# Mutating a minibinder against the hydrogenase maturation factor HypA

The binder covered a largely nonpolar surface of HypA, where a short helix and nearby loops presented leucine, phenylalanine, methionine and proline side chains, bordered by charged residues. The target came from Candidatus Altiarchaeales archaeon HGW-Altiarchaeales-1, and the binder was a 91-residue protein with four helices. All structures and effects on binding were computed with a model, and none was measured.

Target sequence: MHEISIATSIIDTVIELAAQNNAKKVKKISIEIGKLAMIDKEQLKFGVEILANDTLCKGMDVEIKFLPVKIKCKNEHITTIDEDVEFLDIPKYLKCSKCRDNDGIEILQGKEILIRRVVFG

Starting binder sequence: MSKKSKEEEEFKKKMKMIISLFKELGGDSSDKIIEEFEKKAKKDPDIVEQIMKLFNLLDLEPNPPDSDADFKFRKFNNKKKDEVLEKLVNQ

The binder's first three helices surrounded the target's M38, F87, L88 and P91. At the rim, binder S29 hydrogen-bonded to target E3, and binder K40 formed a salt bridge with target D89. Each set of mutations was made in, and compared with, the working design: the best so far, initially the starting binder. Mutations always refer to the binder.

## Design 1: Q50W, N77V and K87R

Q50, in helix 3, rested against the target's P91, while N77 and K87, in helix 4, had no lasting target contacts. Predicted affinity was lower, and the mutations were dropped. The binder shifted, with W50 covering target P91 and K92, and both V77 and binder F73 reaching target I113. R87 remained free. The added contacts did not explain the loss.

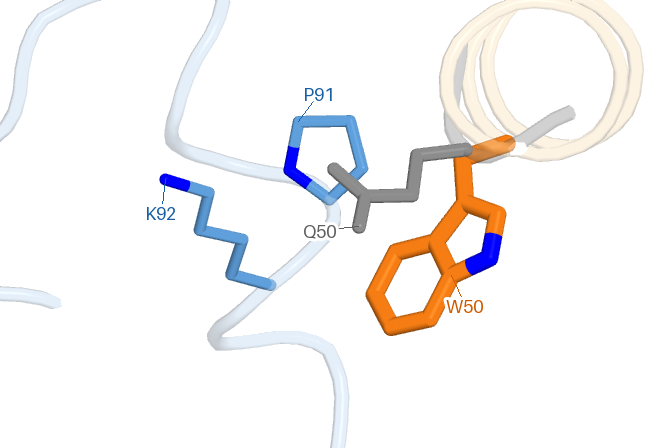
Q50W beside target P91 and K92, with the old side chain in gray, the new one in orange and target residues in blue. Only one of the repeated predictions is pictured each time, with dashes for its possible hydrogen bonds; only those that persist from model to model count as bonds in the text.

## Design 2: F37W and K80R

F37, in helix 2, packed against target L88; K80, in helix 4, had no steady partner. This pair gave a much lower predicted affinity and was discarded. The model could not place the binder with confidence. Since lysine to arginine preserves charge, the likelier cause was a tryptophan too bulky for the space beside L88, though neither mutation was tested alone.

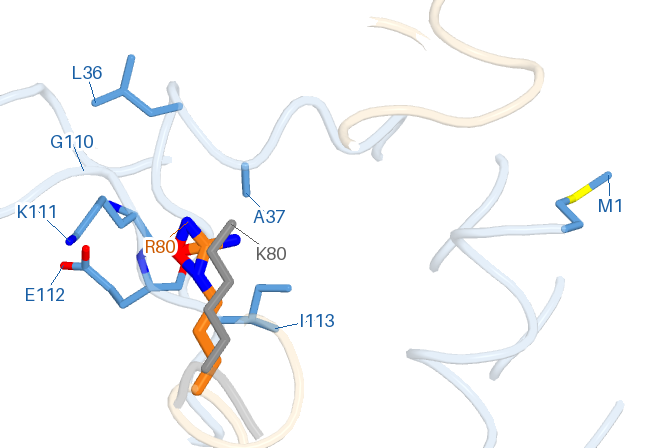
K80R with target M1, L36, A37 and G110 through I113.

## Design 3: K80N and K87R

Neither of these helix 4 lysines held on to the target. Predicted affinity was essentially unchanged, so the working design stayed. In a shifted pose, N80 grazed target L114, and R87 brushed R116, R117 and V118. Such glancing contacts probably buried too little surface to matter.

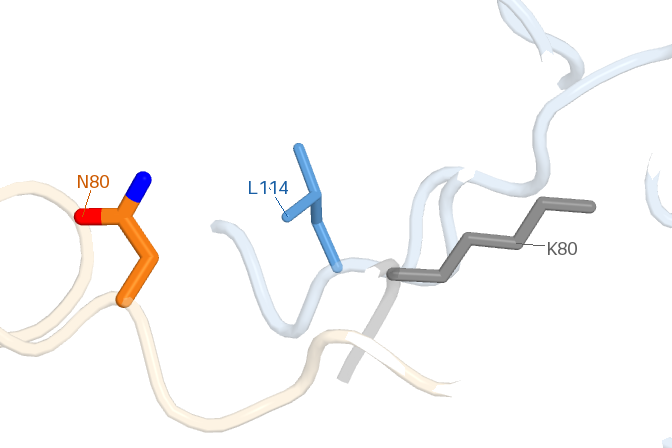
K80N near target L114, with the old binder superimposed on the new pose.

## Design 4: F76Q and K80F

F76 and K80, both in helix 4, lacked stable target contacts. Moving the aromatic ring from one site to the other left predicted affinity about the same, and the pair was not kept. The binder repositioned, with F80 against target S9, I10 and I113 and Q76 just reaching K111. A new hydrophobic contact was evidently no guarantee of a gain.

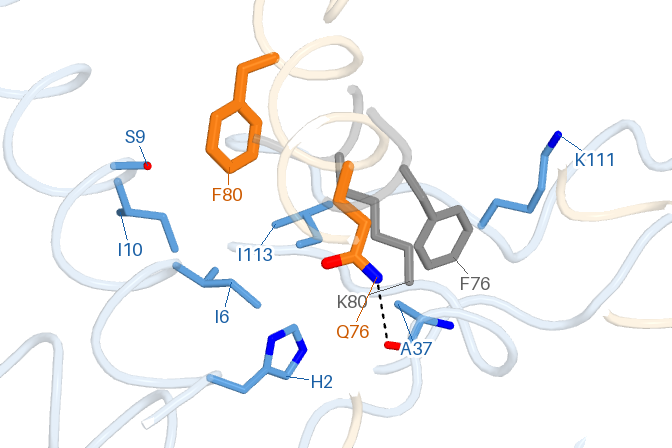
K80F and F76Q near target S9, I10, K111 and I113, with the old binder overlaid on the new pose.

## Design 5: Q50N and L58T

In helix 3, Q50 lay on target P91, and L58 sat among target L36, I107 and K111. The result was lower predicted affinity, and the working design was retained. N50 still met P91 in the altered pose. T58 kept K111 and made a backbone hydrogen bond with it, but lost L36 and I107. That bond may have been poor compensation for the leucine's hydrophobic packing.

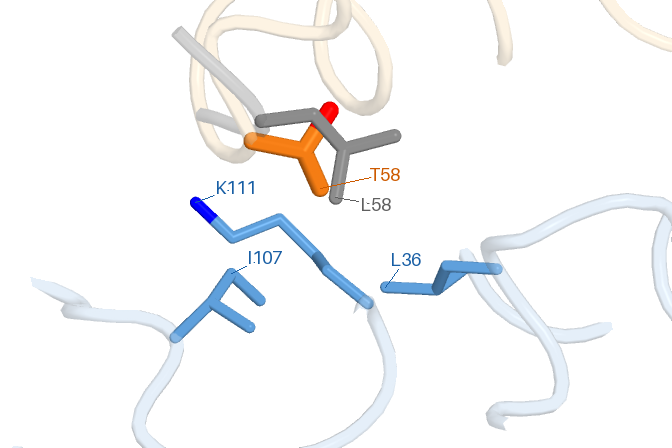
L58T with target L36, I107 and K111.

## Design 6: K81E and V84T

K81 and V84 were helix 4 residues without regular target partners. Predicted affinity hardly moved, and neither mutation was carried forward. As the pose changed, E81 stayed free, T84 skimmed target R116, and binder L85 settled on target L17. Tolerance of a charge reversal suggested that this region contributed little.

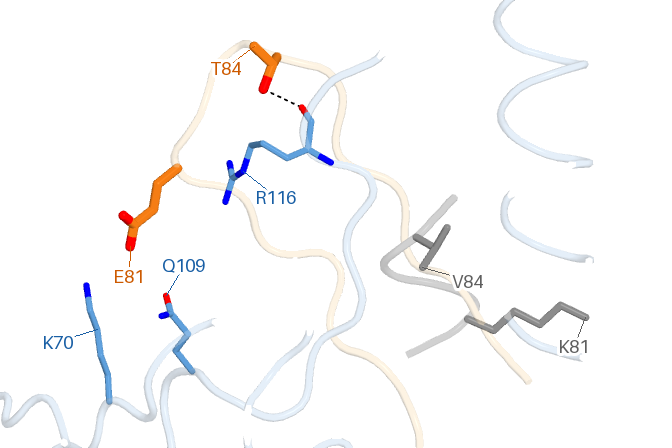
V84T and K81E with target K70, Q109 and R116, the old binder laid over the new pose.

## Design 7: E36L, F76L and K81L

E36, in helix 2, packed on target L88 but lay near the like-charged target E86. F76 and K81 had no persistent contacts. With leucine at all three sites, predicted affinity was lower, and the design was set aside. The binder moved; L36 kept the contact with target L88, L76 met target I113, and L81 found no partner. Removing a likely repulsion had not sufficed, and the contacts offered no clear reason for the decline.

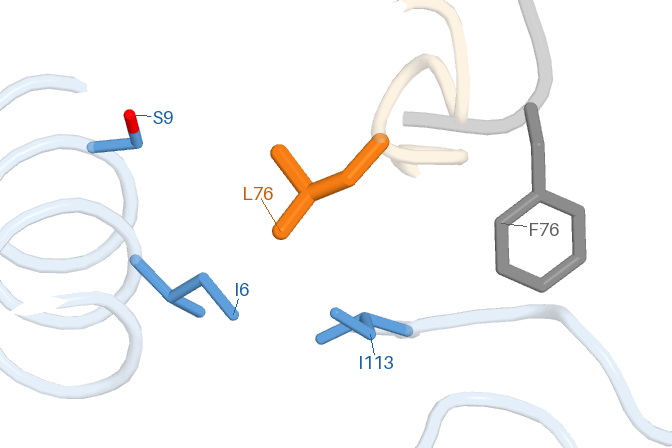
F76L near target I6, S9 and I113, with the old binder superimposed on the new pose.

## Design 8: L25M, S29Y and L88I

L25, in helix 1, packed on target M38 and shared a backbone hydrogen bond with target M1. S29 bonded to target E3, while the binder's own L88, in helix 4, had no steady contact. No appreciable change in predicted affinity followed, and the working design stood. Both hydrogen bonds disappeared in the shifted pose, but M25 retained target M38, and Y29 lay against target M38 and D40. I88 stayed free. The tyrosine's packing may have offset the lost bonds.

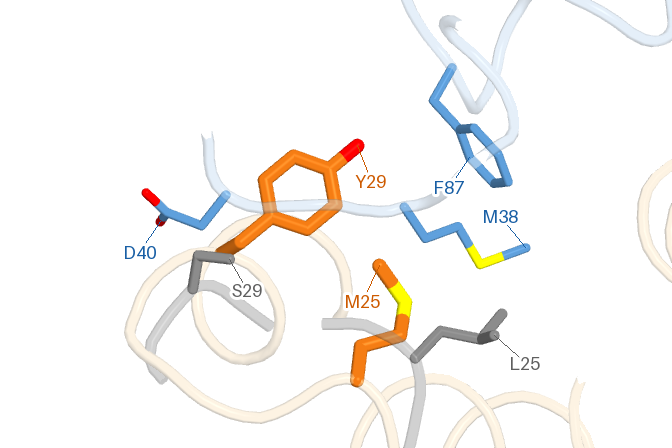
S29Y and L25M with target M38, D40 and F87, the old binder overlaid on the new pose.

## Design 9: D28E and I51Y

D28, in the loop after helix 1, lightly touched target H2 and Q43. I51, in helix 3, packed on target L88. Predicted affinity was far lower, and both mutations were rejected. E28 only grazed target M1, while Y51 met target L88 and P91 and hydrogen-bonded to the backbone of F87 and L88. However, binder S29, Q50 and L54 lost their respective contacts with target E3, P91 and F87. The large ring probably pushed the binder out of its original fit.

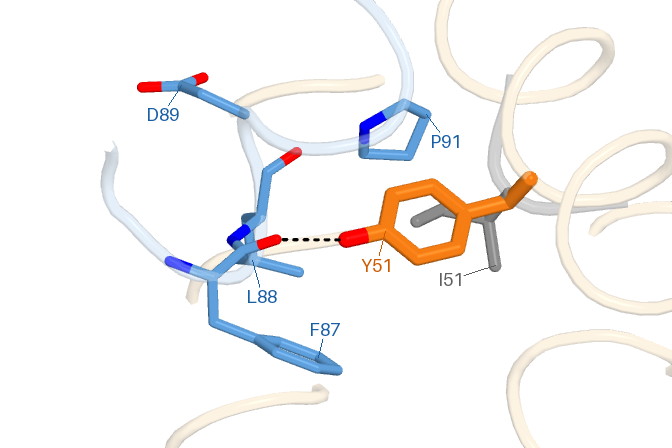
I51Y against target F87, L88, D89 and P91.

## Design 10: L25D and I51T

L25 lay against target M38 and bonded to the M1 backbone, and I51 contacted target L88. Replacing both gave a much lower predicted affinity, leaving the working design in place. No reliable pose emerged. Polar side chains are costly to bury against nonpolar partners, so either mutation, or both, could have been responsible.

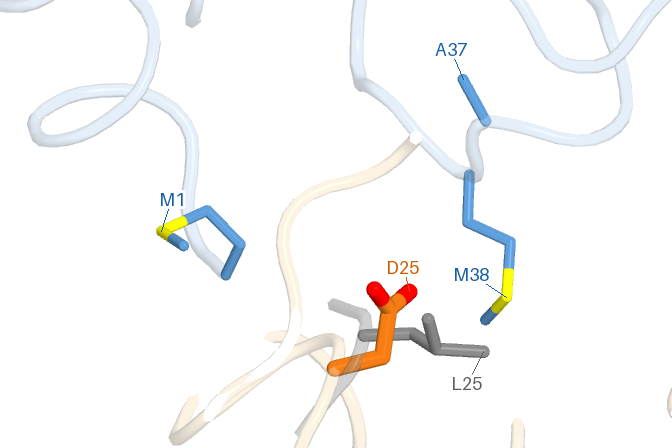
L25D with target M1, A37 and M38.

## Design 11: L25I and Q50R

These mutations replaced the leucine on target M38 and the glutamine on target P91. Predicted affinity stayed level, and they were not adopted. In a shifted pose, I25 preserved the M38 packing without the bond to M1, and binder V89 reached target F120. R50 packed on target P91 and K92, bringing positive charges together. Position 25 appeared to accept several hydrophobic shapes.

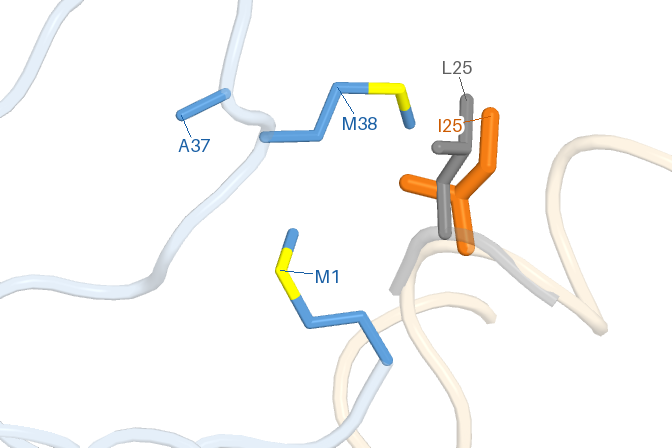
L25I beside target M1, A37 and M38.

## Design 12: K81R, E83Y and L88Y

None of these helix 4 residues engaged the target consistently. The triple mutant was comparable in predicted affinity and was not retained. After the binder shifted, R81 hydrogen-bonded to the backbone of target A37, R81 and Y83 packed on target I113, and Y88 met target R117. Helix 4 seemed able to adopt several placements of similar value.

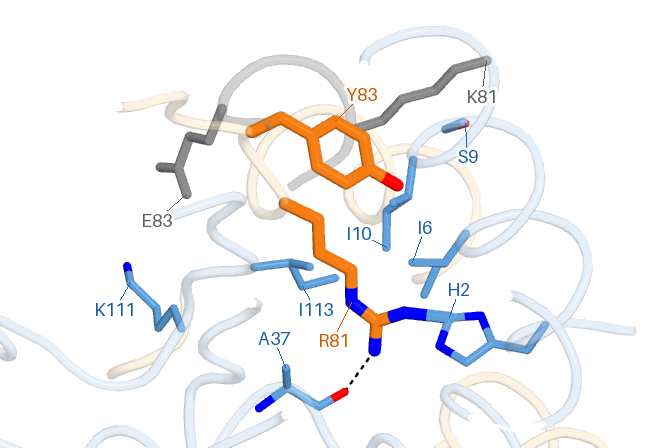
K81R and E83Y near target A37, K111 and I113, with the old binder laid over the new pose.

## Design 13: L58D and K80W

L58 packed among target L36, I107 and K111, whereas K80 had no fixed partner. Predicted affinity was sharply lower, and the pair was abandoned. The binder's position became uncertain. Because position 80 had tolerated asparagine and phenylalanine, suspicion fell on placing a carboxylate beside target L36 and I107, although tryptophan may have contributed.

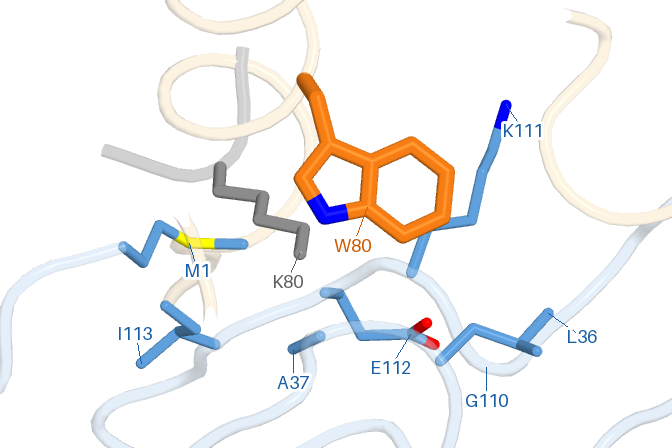
K80W with target L36, A37 and G110 through I113, the variant superimposed on the earlier design's pose.

## Design 14: G26M and D28F

G26, in helix 1, scarcely reached target M1, and D28 made slight contact with target H2 and Q43. Predicted affinity was higher, and this became the working design. M26 packed on target M38, as did binder F55 in the adjusted pose, while binder E36 left target L88. F28 had no steady contact. Fuller burial of M38, by a flexible side chain where glycine had offered none, was the plausible source of the gain.

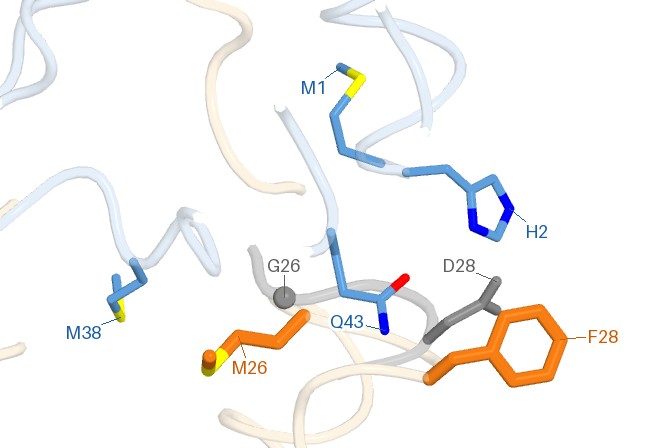
G26M and D28F with target M1, H2, M38 and Q43.

## Design 15: N78Y and L88I

In the new working design, N78 had no regular partner, but binder L88 now lay on target L17 and R116. The mutations made little difference to predicted affinity and were left out. The pose changed: Y78 met target S9 and I113, I88 moved to target V119, and binder K80 reached target T13, while binder V84 lost target I115. Helix 4 had apparently traded one set of contacts for an equivalent one.

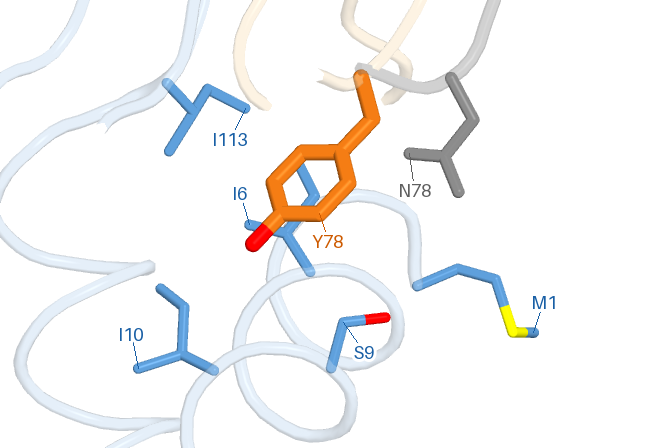
N78Y among target M1, I6, S9, I10 and I113.

## Design 16: L25I, I33M and K53Y

L25 contacted target M38, I33 in helix 2 packed on target F87 and L88, and K53 in helix 3 grazed target N102. Together the mutations gave higher predicted affinity, and all three entered the working design. I25 and M33 kept their predecessors' partners, and Y53 packed on target L94, although binder V84 lost target I115. The tyrosine may have helped by extending the hydrophobic interface, but a better fit at 25 or 33 could not be excluded.

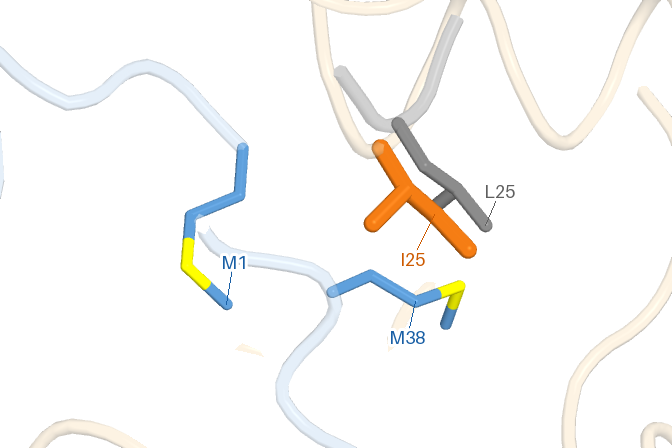
L25I next to target M1 and M38.

## Design 17: Q50A and R74K

Q50 still rested on target P91, and R74, in helix 4, had no sustained contact. Predicted affinity was about the same, so the working design was unchanged. Despite a shift in pose, A50 reached P91 and K74 remained free. The glutamine's amide therefore seemed dispensable.

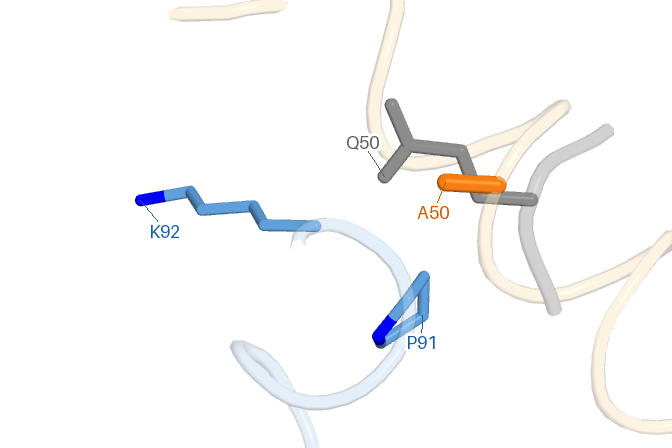
Q50A beside target P91 and K92.

## Design 18: Q50N and L88N

Q50 packed on target P91, while binder L88 now only brushed target L114 and I115. The two asparagines left predicted affinity steady and were not kept. The binder shifted, N50 held P91, and N88 had no stable partner. The tolerance of Q50N here pointed to L58T as the likelier cause of the loss in design 5.

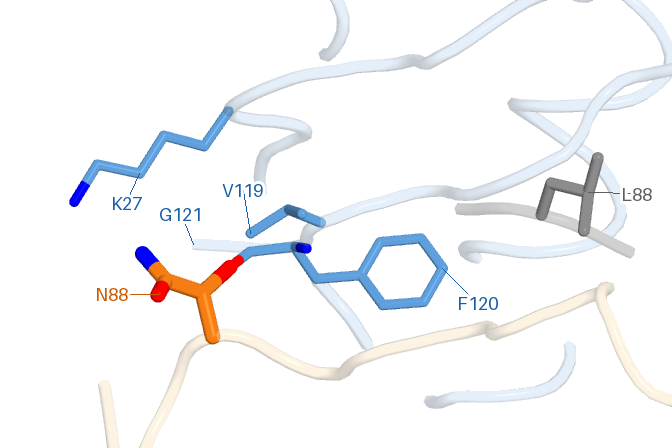
L88N with target K27, V119, F120 and G121, the old binder overlaid on the new pose.

## Design 19: F28D and L85K

F28 had no steady target contact, and L85, in helix 4, packed on target I113. With the original aspartate restored at 28 and lysine at 85, predicted affinity was higher, and both mutations were adopted. In the shifted pose, D28 grazed target M1 and K85 grazed target T13. These slight contacts did not explain the gain, though charged residues may have suited two probably exposed sites. The result also supported G26M as the useful mutation in design 14.

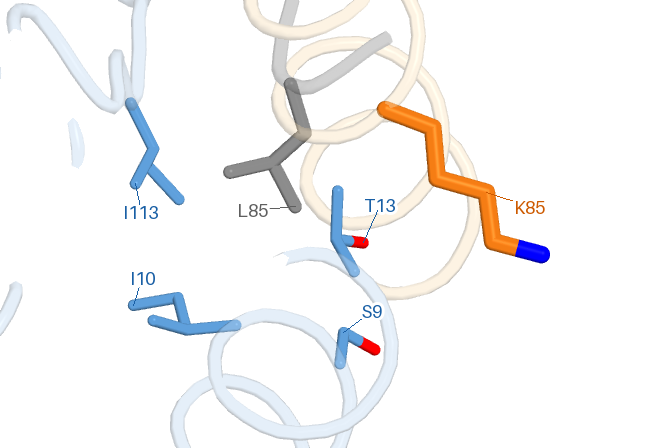
L85K near target S9, I10, T13 and I113.

## What HypA asked of a binder

Design 19 was the best overall, with a confidently modelled interface and much higher predicted affinity than the starting binder. It carried L25I, G26M, I33M, K53Y and L85K.

Final binder sequence: MSKKSKEEEEFKKKMKMIISLFKEIMGDSSDKMIEEFEKKAKKDPDIVEQIMYLFNLLDLEPNPPDSDADFKFRKFNNKKKDEVKEKLVNQ

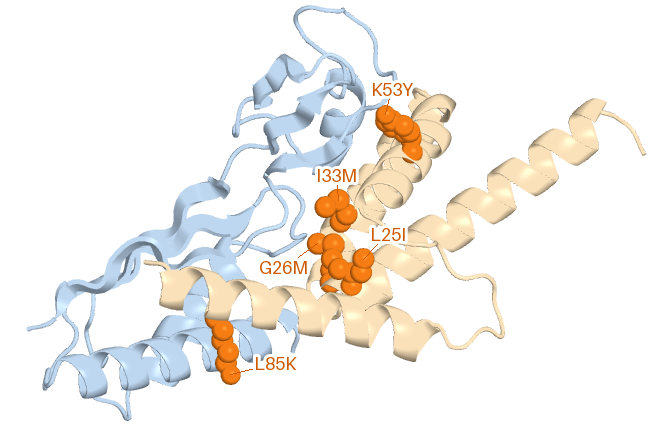
The final complex, with the target in pale blue, the binder in pale orange and side chains that differ from the start as orange spheres.

The predictions favored close hydrophobic packing from the first three helices. Binder F22, I25 and M26 covered target M38, while F22, M33, F37, I51 and L54 enclosed the target's F87 and L88. Along helix 3, binder L54, L57 and L58 covered target L36, P91 and I107. Leucine, isoleucine and methionine all served at position 25, whereas 37, 51 and 58 fared best with their original side chains.

At the rim, the best design kept the hydrogen bond from binder S29 to target E3 and the salt bridge from binder K40 to target D89. Its Y53 both packed on target L94 and hydrogen-bonded to the N102 backbone, a dual role well suited to tyrosine. Position 50 accepted alanine, asparagine or arginine.

Because mutations came in groups, individual blame remained an inference. Still, the predictions argued against polar or acidic residues at 25, 51 and 58, and against larger aromatics at 37 and 51. Extra contacts from helix 4 were not enough to raise predicted affinity. The model favored filling gaps beside the existing hydrophobic patch while preserving the fit around target M38, F87 and L88.